Student: The target is the T6SS immunity protein Tdi1 domain-containing protein from Actinomycetes.

Target sequence: MFDSLTTAYPLTDRRDVGDVSGLPEPVRGVLAALGGATLAGGFYRFHTVESALDGNRACNELIRGFAGAYHVFAFDWLGRELAVDVRGGQADGNVIMVDPEGAEYLHSDVPLSQWHDVVADQEEDPLVHRFFMEWRAANPTVGDLRFDQAVGYKQPLFLGGADAVENLELSDRDVYFSLCTQIAQQLRGNQ

Starting binder: MKWRVIRAMKRALRKIDDEEDKEVIRIYLEMAENTDDEEEIEEIYEAFYDYIQSIGGFIFRIRFR

Here is the predicted structure of the unmutated complex.
């Protein structure tokens, strides 16, 4: 159910989701409801069918073993991908977050059926909407994020960059994710 | 390993507002910074994660495998 989510973070744009019929059941339900939606000016965005295919491919390049185990369904203002565990055809797998900045994925330990209620909890603020608002206040001419945009780090945190508004910039989402992937592969050696 | 743990702790410091809670997190951060032993870093991280859960907070979890 998405009522608490869209109350906390109103719909600000929506694009055509495409044909969801080929998606795994848990992802199909999410995208059938809100696929292609942008919430709160780009804070949280639901994939379309096409962008989910692209997101799965990008995540699989960054994270070994992603394909077949997880499937993306959304991404946030920092270009982090939200994916659900689909192994064994489970109907309500746990959500992970793929963070391009750290070249890693992290566990929410929350099943998809409950995940959007967790995102809606503004006190906990798991995707740091407060930080997004600080960035928007510092960058008032940017406006809402387009579906192909994300806020990325100028200098990666693992290379000493500050986790602060001054180290954030508007980025092309796919370019940023690809750049983070290339940096991660170089740090792992000759890949 | 170490940088992932340090990053998680620093992000928690940015997110959590209560000063007493911040001081506890700073202790875990200092402990993690002062060791290069991966097993010790994992133990420190798990204690940190348990602490966050105990105060009712939410953070994404690193799982060591």
């Amino acid at each position: 159910m998405f009522d608490s989510l869209t109350t906390a973070y109103p719909l600000t744009d929506r694009r055509d989701v495409g044909d969801v019929s080929g998606l795994p059941e848990p992802v199909r339900g999410v995208l059938a409801a809100l696929g292609g939606a942008t919430l709160a000016g780009g804070f949280y965005r639901f994939h379309t069918v096409e962008s989910a295919l692209d997101g799965n491919r990008a995540c699989n390049e960054l994270i070994r073993g992603f394909a077949g185990a997880y499937h993306v369904f959304a991404f946030d203002w920092l270009g982090r991908e939200l994916a659900v565990d689909v192994r064994g055809g489970q109907a309500d797998g746990n959500v992970i977050m793929v963070d391009p900045e750290g070249a890693e994925y992290l566990h929410s330990d929350v099943p998809l059926s409950q995940w959007h209620d967790v995102v809606a909890d503004q006190e906990e603020d798991p995707l740091v909407h407060r930080f997004f608002m600080e960035w928007r206040a510092a960058n008032p001419t940017v406006g809402d994020l387009r579906f192909d945009q994300a806020v990325g780090y100028k200098q990666p945190l693992f290379l000493g960059g500050a986790d602060a508004v001054e180290n954030l910039e508007l980025s092309d989402r796919d370019v940023y994710f690809s750049l983070c992937t290339q940096i991660a592969q170089q740090l792992r050696g000759n890949q | 390993m170490k940088w992932r743990v340090i990053r998680a702790m620093k992000r928690a410091l940015r997110k959590i507002d209560d000063e007493e809670d911040k001081e506890v997190i700073r202790i875990y951060l200092e402990m993690a910074e002062n060791t290069d032993d991966e097993e010790e870093i994992e133990e420190i991280y798990e204690a940190f994660y348990d602490y966050i859960q105990s105060i009712g907070g939410f953070i994404f979890r690193i799982r060591f495998r």

All structures and binding outcomes here are computed predictions, with nothing measured in an assay.

What happens with the binder edits R4N and F60S?

Tutor: Predicted affinity falls steeply. The binder's R4 forms a salt bridge with target E104, while its F60 nestles among target M97, L106, S108, W115 and L127. The variant cannot be placed reliably, so the lost charge, the lost ring or both may be responsible. The starting design remains our reference, the best so far.

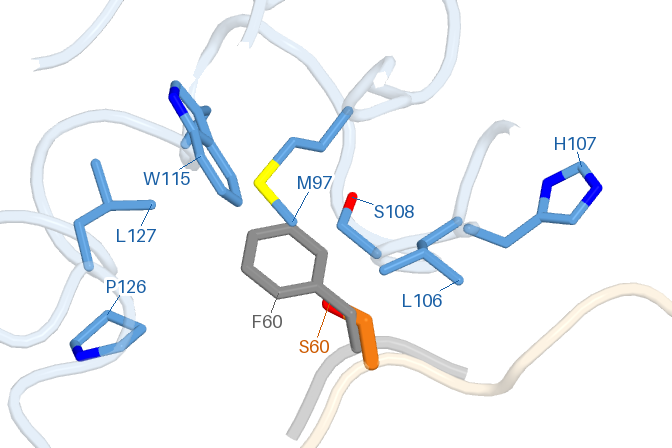
F60S is shown near target M97, L106, W115 and L127, with the old side chain gray, the new one orange and target residues blue. Each close-up shows one of several predicted models, with close polar atoms joined by dashes; the text goes by what most predictions agree on, which may be fewer bonds.

Student: What about R4L alone?

Tutor: It comes out behind in the prediction. Leucine at this first-helix position still rests against target E104 but cannot form arginine's salt bridge, which suggests the charge contributes beyond simple contact.

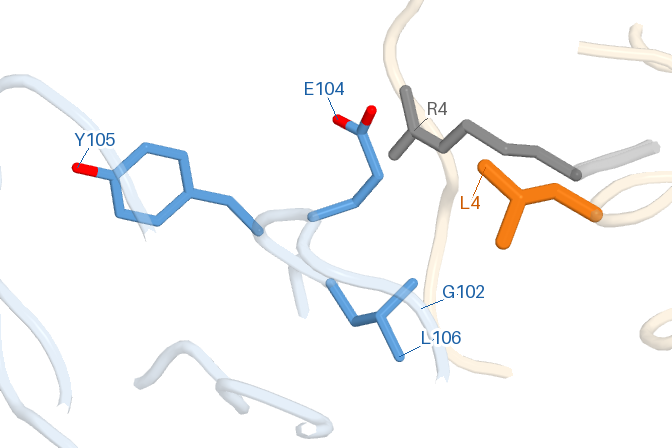
R4L is shown with target G102, E104, Y105 and L106.

Student: How do R11A and F58Y fare together?

Tutor: The pair is computed to be highly unfavorable. In the reference, binder R11 pairs with target D99 and D163, despite the target's positive R80 nearby. The binder's loop residue F58 lies against target S108, V118, E124 and P126. Alanine removes a charge and tyrosine adds a hydroxyl, but no dependable bound structure emerges, and their effects cannot be separated.

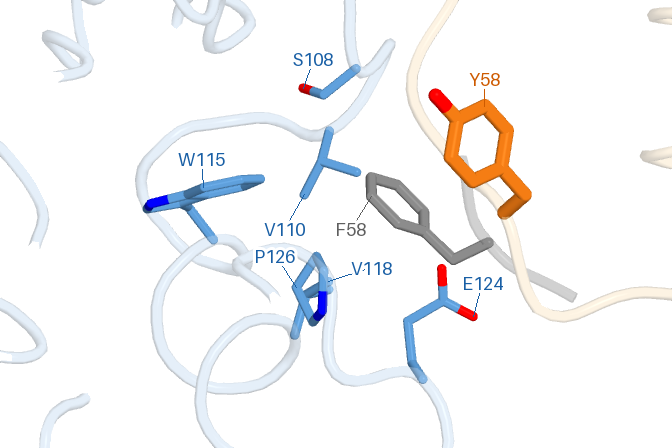
F58Y is shown among target S108, V118, E124 and P126.

Student: And Y49R with G56R?

Tutor: That variant is far inferior by the score. Binder Y49, in the third helix, only grazes target D109, and binder G56, in the loop, hardly reaches target E124. Arginines might seem suited to those acidic neighbors, yet the variant's placement becomes uncertain. The old contacts don't explain so large a loss.

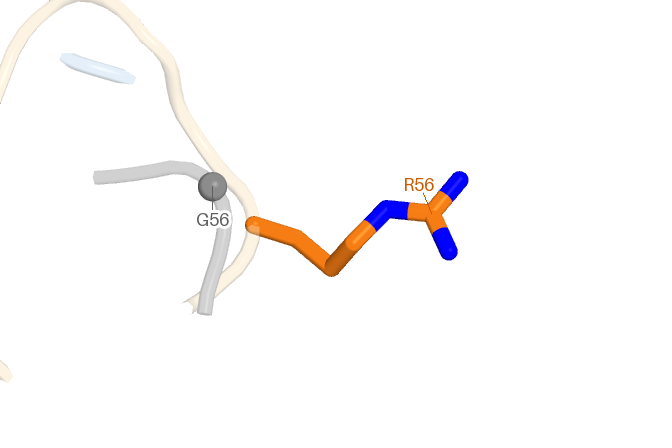
G56R is shown with the variant overlaid on the earlier design's pose and no target residue near enough to draw.

Student: What do W3H and E42I do?

Tutor: Predicted affinity rises, and both edits enter the reference. Binder W3 leans on target G102 and F158, whereas histidine makes no lasting contact. Binder position 42, in the third helix, has none before or after. Elsewhere, binder K15 picks up packing against target V128, but the contacts offer no clear explanation, and neither edit can take the credit alone.

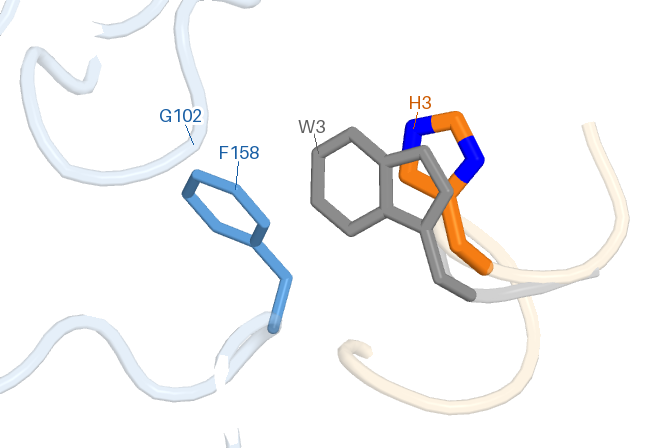
W3H is shown beside target G102 and F158.

Student: From there, what about R61S and R63N?

Tutor: They come out far behind in the prediction. Both arginines, in the binder's terminal loop, form salt bridges with target D109. Serine keeps the backbone hydrogen bond to target H107, and asparagine still lies against that histidine, but the bridges vanish. Losing positive charge beside the aspartate is the likely cost, though other contacts shift too.

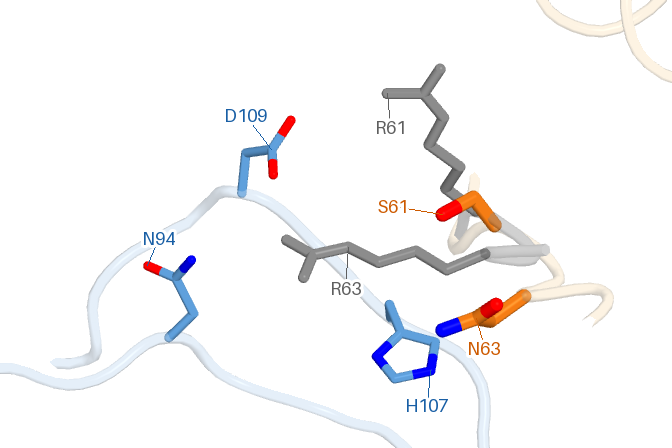
R61S and R63N are shown with target N94, H107 and D109.

Student: How does F60W compare?

Tutor: It is computed to be favorable and joins the reference. Tryptophan keeps contact with target M97, L106, S108 and W115, trades L127 for L82 and H107, and hydrogen bonds to the backbone of target P126. Its larger ring and NH donor plausibly suit a mostly hydrophobic pocket with an available carbonyl. Among other shifts, binder Y49 gains a hydrogen bond to target D109, and binder R11 swaps target D99 and E101 for D163.

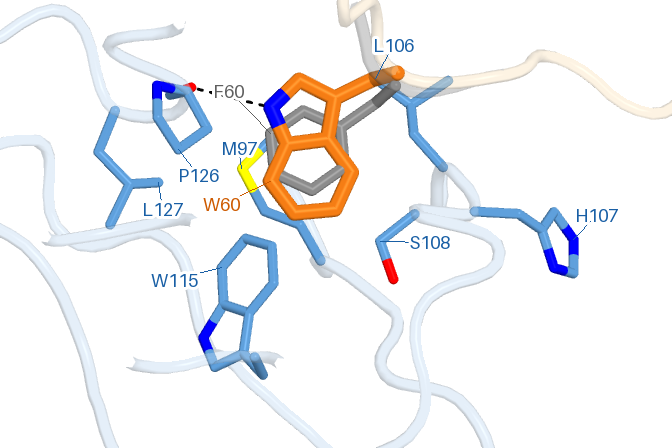
F60W is shown among target M97, L106, W115 and P126.

Student: What follows from R11H and R14Y?

Tutor: Predicted affinity falls. Both first-helix arginines form salt bridges with target D163, and binder R11 also hydrogen bonds to target Y153. Histidine instead touches target V128, while tyrosine settles against target R130, F131 and E134, making new hydrogen bonds. These contacts apparently fail to repay the loss, even with binder R7 now reaching target D163.

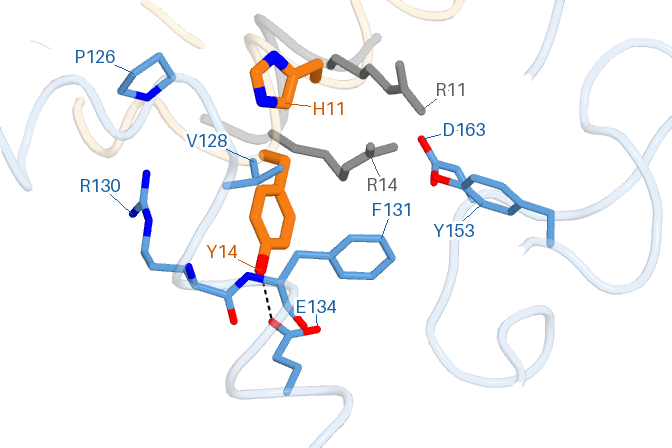
R11H and R14Y are shown near target V128, F131, E134, Y153 and D163.

Student: And R7Q together with R63M?

Tutor: By the score, this variant is greatly inferior. Binder R7 pairs with target E101 and E104 and touches L157, while binder R63 pairs with target D109. Neutral replacements cannot make those salt bridges, a plausible cause, but the variant has no trustworthy bound arrangement to inspect.

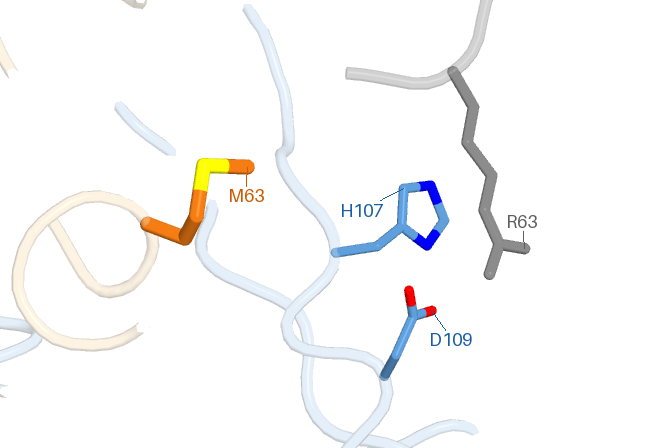
R63M is shown near target H107 and D109, with the variant overlaid on the earlier design's pose.

Student: What does G57H do?

Tutor: It comes out ahead in the prediction. Glycine in this binder loop merely brushes target E124, whereas histidine hydrogen bonds to it. Giving that acidic residue another polar partner probably accounts for the gain. The reference now carries W3H, E42I, G57H and F60W.

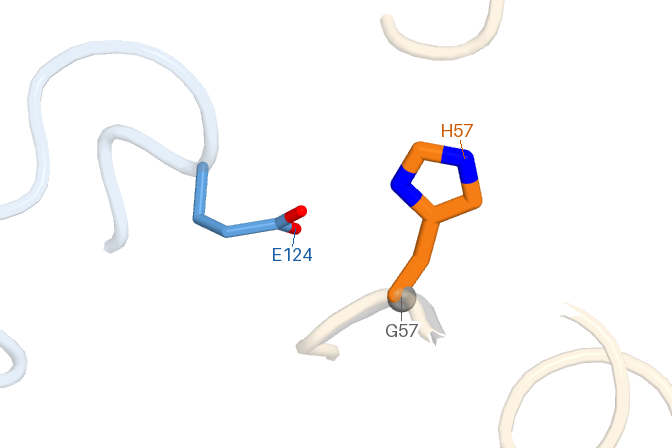
G57H is shown beside target E124.

Student: What if H3W restores the original residue?

Tutor: Predicted affinity is essentially unchanged, so the reference keeps histidine. Tryptophan rests against target F158, which histidine only skims, but that packing seems to add little. This also cautions against crediting the earlier gain to W3H.

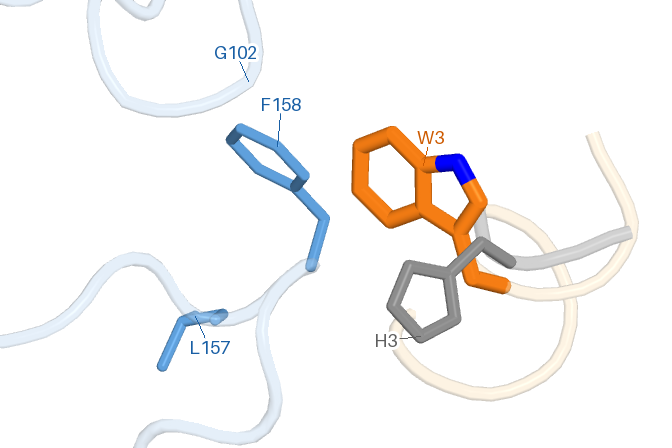
H3W is shown with target G102, L157 and F158.

Student: How about R14L with R61D?

Tutor: Together they are computed to be strongly unfavorable. Leucine gives up the salt bridge and backbone hydrogen bond to target D163 and scarcely meets target R130. Aspartate keeps the contacts with target H107 but puts a negative charge beside target D109, and binder R63 loses its hold on both. Repulsion and lost bridges could each contribute.

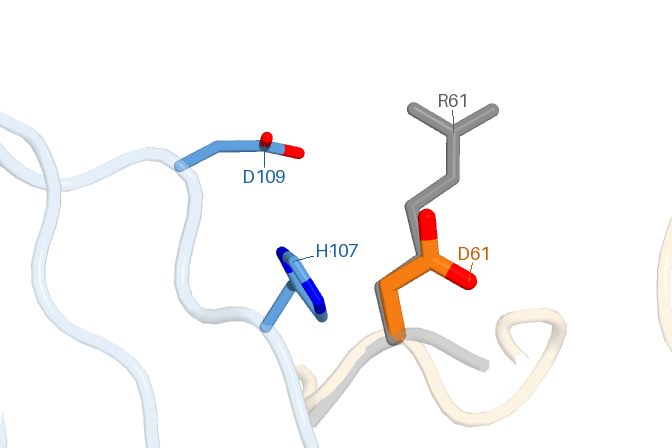
R61D is shown with target H107 and D109.

Student: What is the result of W60Y?

Tutor: The variant is inferior by the score. Tyrosine occupies much the same pocket and still hydrogen bonds to the backbone of target P126, so that bond alone seems insufficient to explain tryptophan's advantage. Contact with target H107 is lost, and binder R61 loses its bridge to target D109. The larger ring may position the loop better.

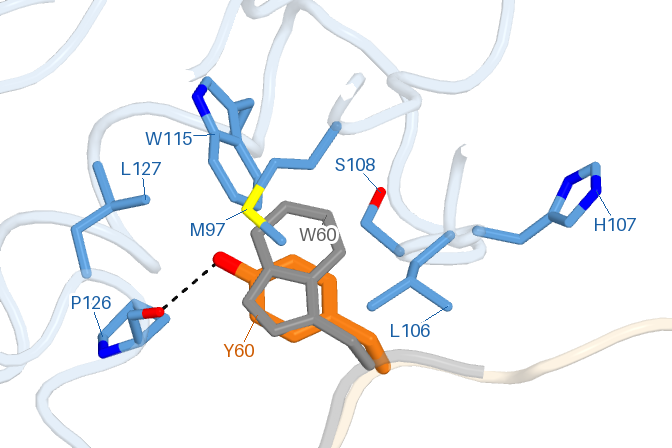
W60Y is shown among target M97, L106, H107, W115 and P126.

Student: And R61M by itself?

Tutor: Predicted affinity falls sharply. Methionine preserves both the backbone hydrogen bond and the packing with target H107, and only the salt bridge to target D109 disappears. That points to positive charge as the important feature, consistent with the serine and aspartate variants.

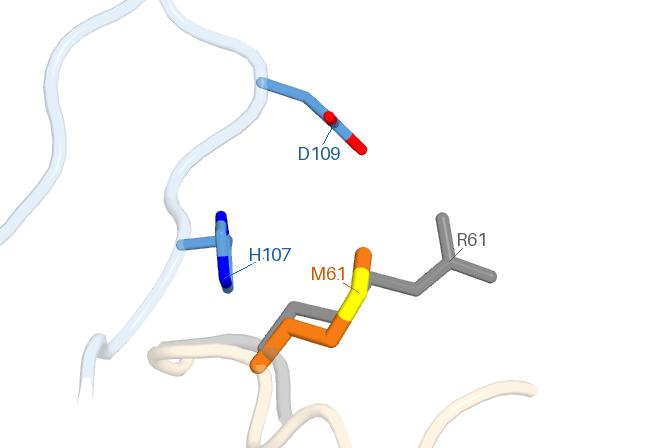
R61M is shown beside target H107 and D109.

Student: What about R63F?

Tutor: In the prediction it comes out far behind. Arginine lies against target H107 and pairs with D109, while the phenylalanine variant finds no well-defined position on the target. As with asparagine and methionine here, the missing charge is a reasonable suspect.

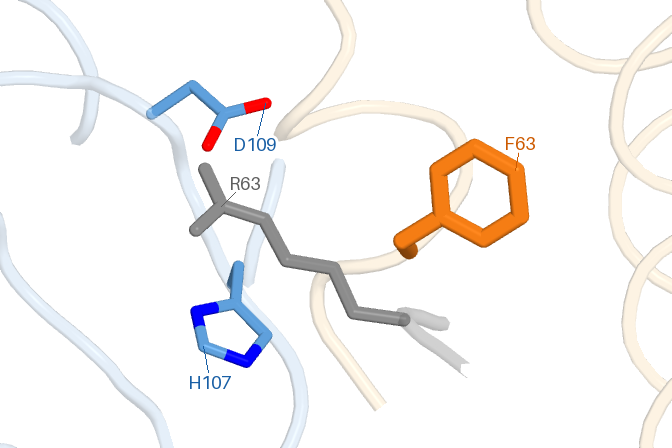
R63F is shown near target H107 and D109, with the variant overlaid on the earlier design's pose.

Student: How does F58L fare?

Tutor: It is computed to be very unfavorable. Leucine retains the hydrogen bond from its backbone to target E124 and still touches target V118, but loses packing against target S108, E124 and P126. The broad, flat phenyl ring appears to cover this surface better than a smaller, branched chain.

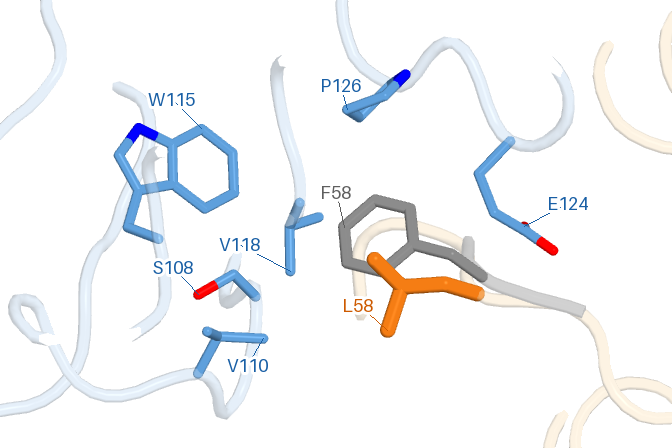
F58L is shown among target S108, V118, E124 and P126.

Student: Which design is best overall?

Tutor: The reference with W3H, E42I, G57H and F60W, which is far superior to the start by the score and has a confidently predicted interface.

Final binder: MKHRVIRAMKRALRKIDDEEDKEVIRIYLEMAENTDDEEEIIEIYEAFYDYIQSIGHFIWRIRFR

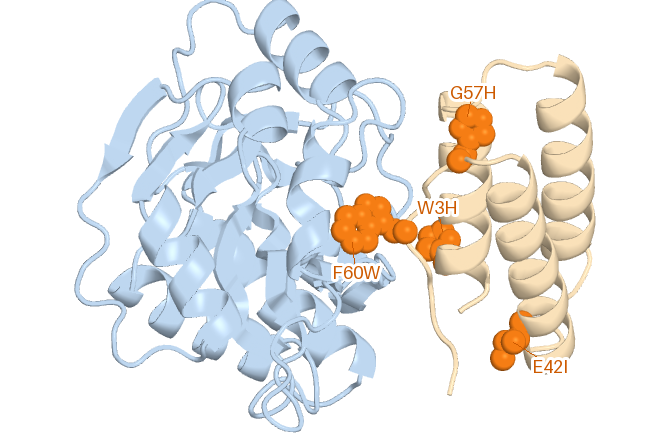
The final complex is shown with the target pale blue, the binder pale orange and side chains that differ from the start as orange spheres.

Student: What does this target want from a binder?

Tutor: The predictions favor a terminal loop combining aromatic packing with positive charge. That means phenylalanine at binder position 58 against target V118 and P126, tryptophan at 60 among target M97, L106 and W115, and arginines at 61 and 63 beside target D109. Histidine at binder position 57 adds a hydrogen bond to target E124.

They also favor arginines along the binder's first helix, at 4, 7, 11 and 14, facing target E101, E104 and D163, although only position 4 is tested alone. Binder position 3 accepts histidine or tryptophan about equally.

The predictions argue against neutralizing those arginines, placing an acid near target D109, or shrinking the side chains at binder positions 58 and 60. Extra positive charge is no general remedy either, since arginines at binder positions 49 and 56 together are computed to be strongly unfavorable.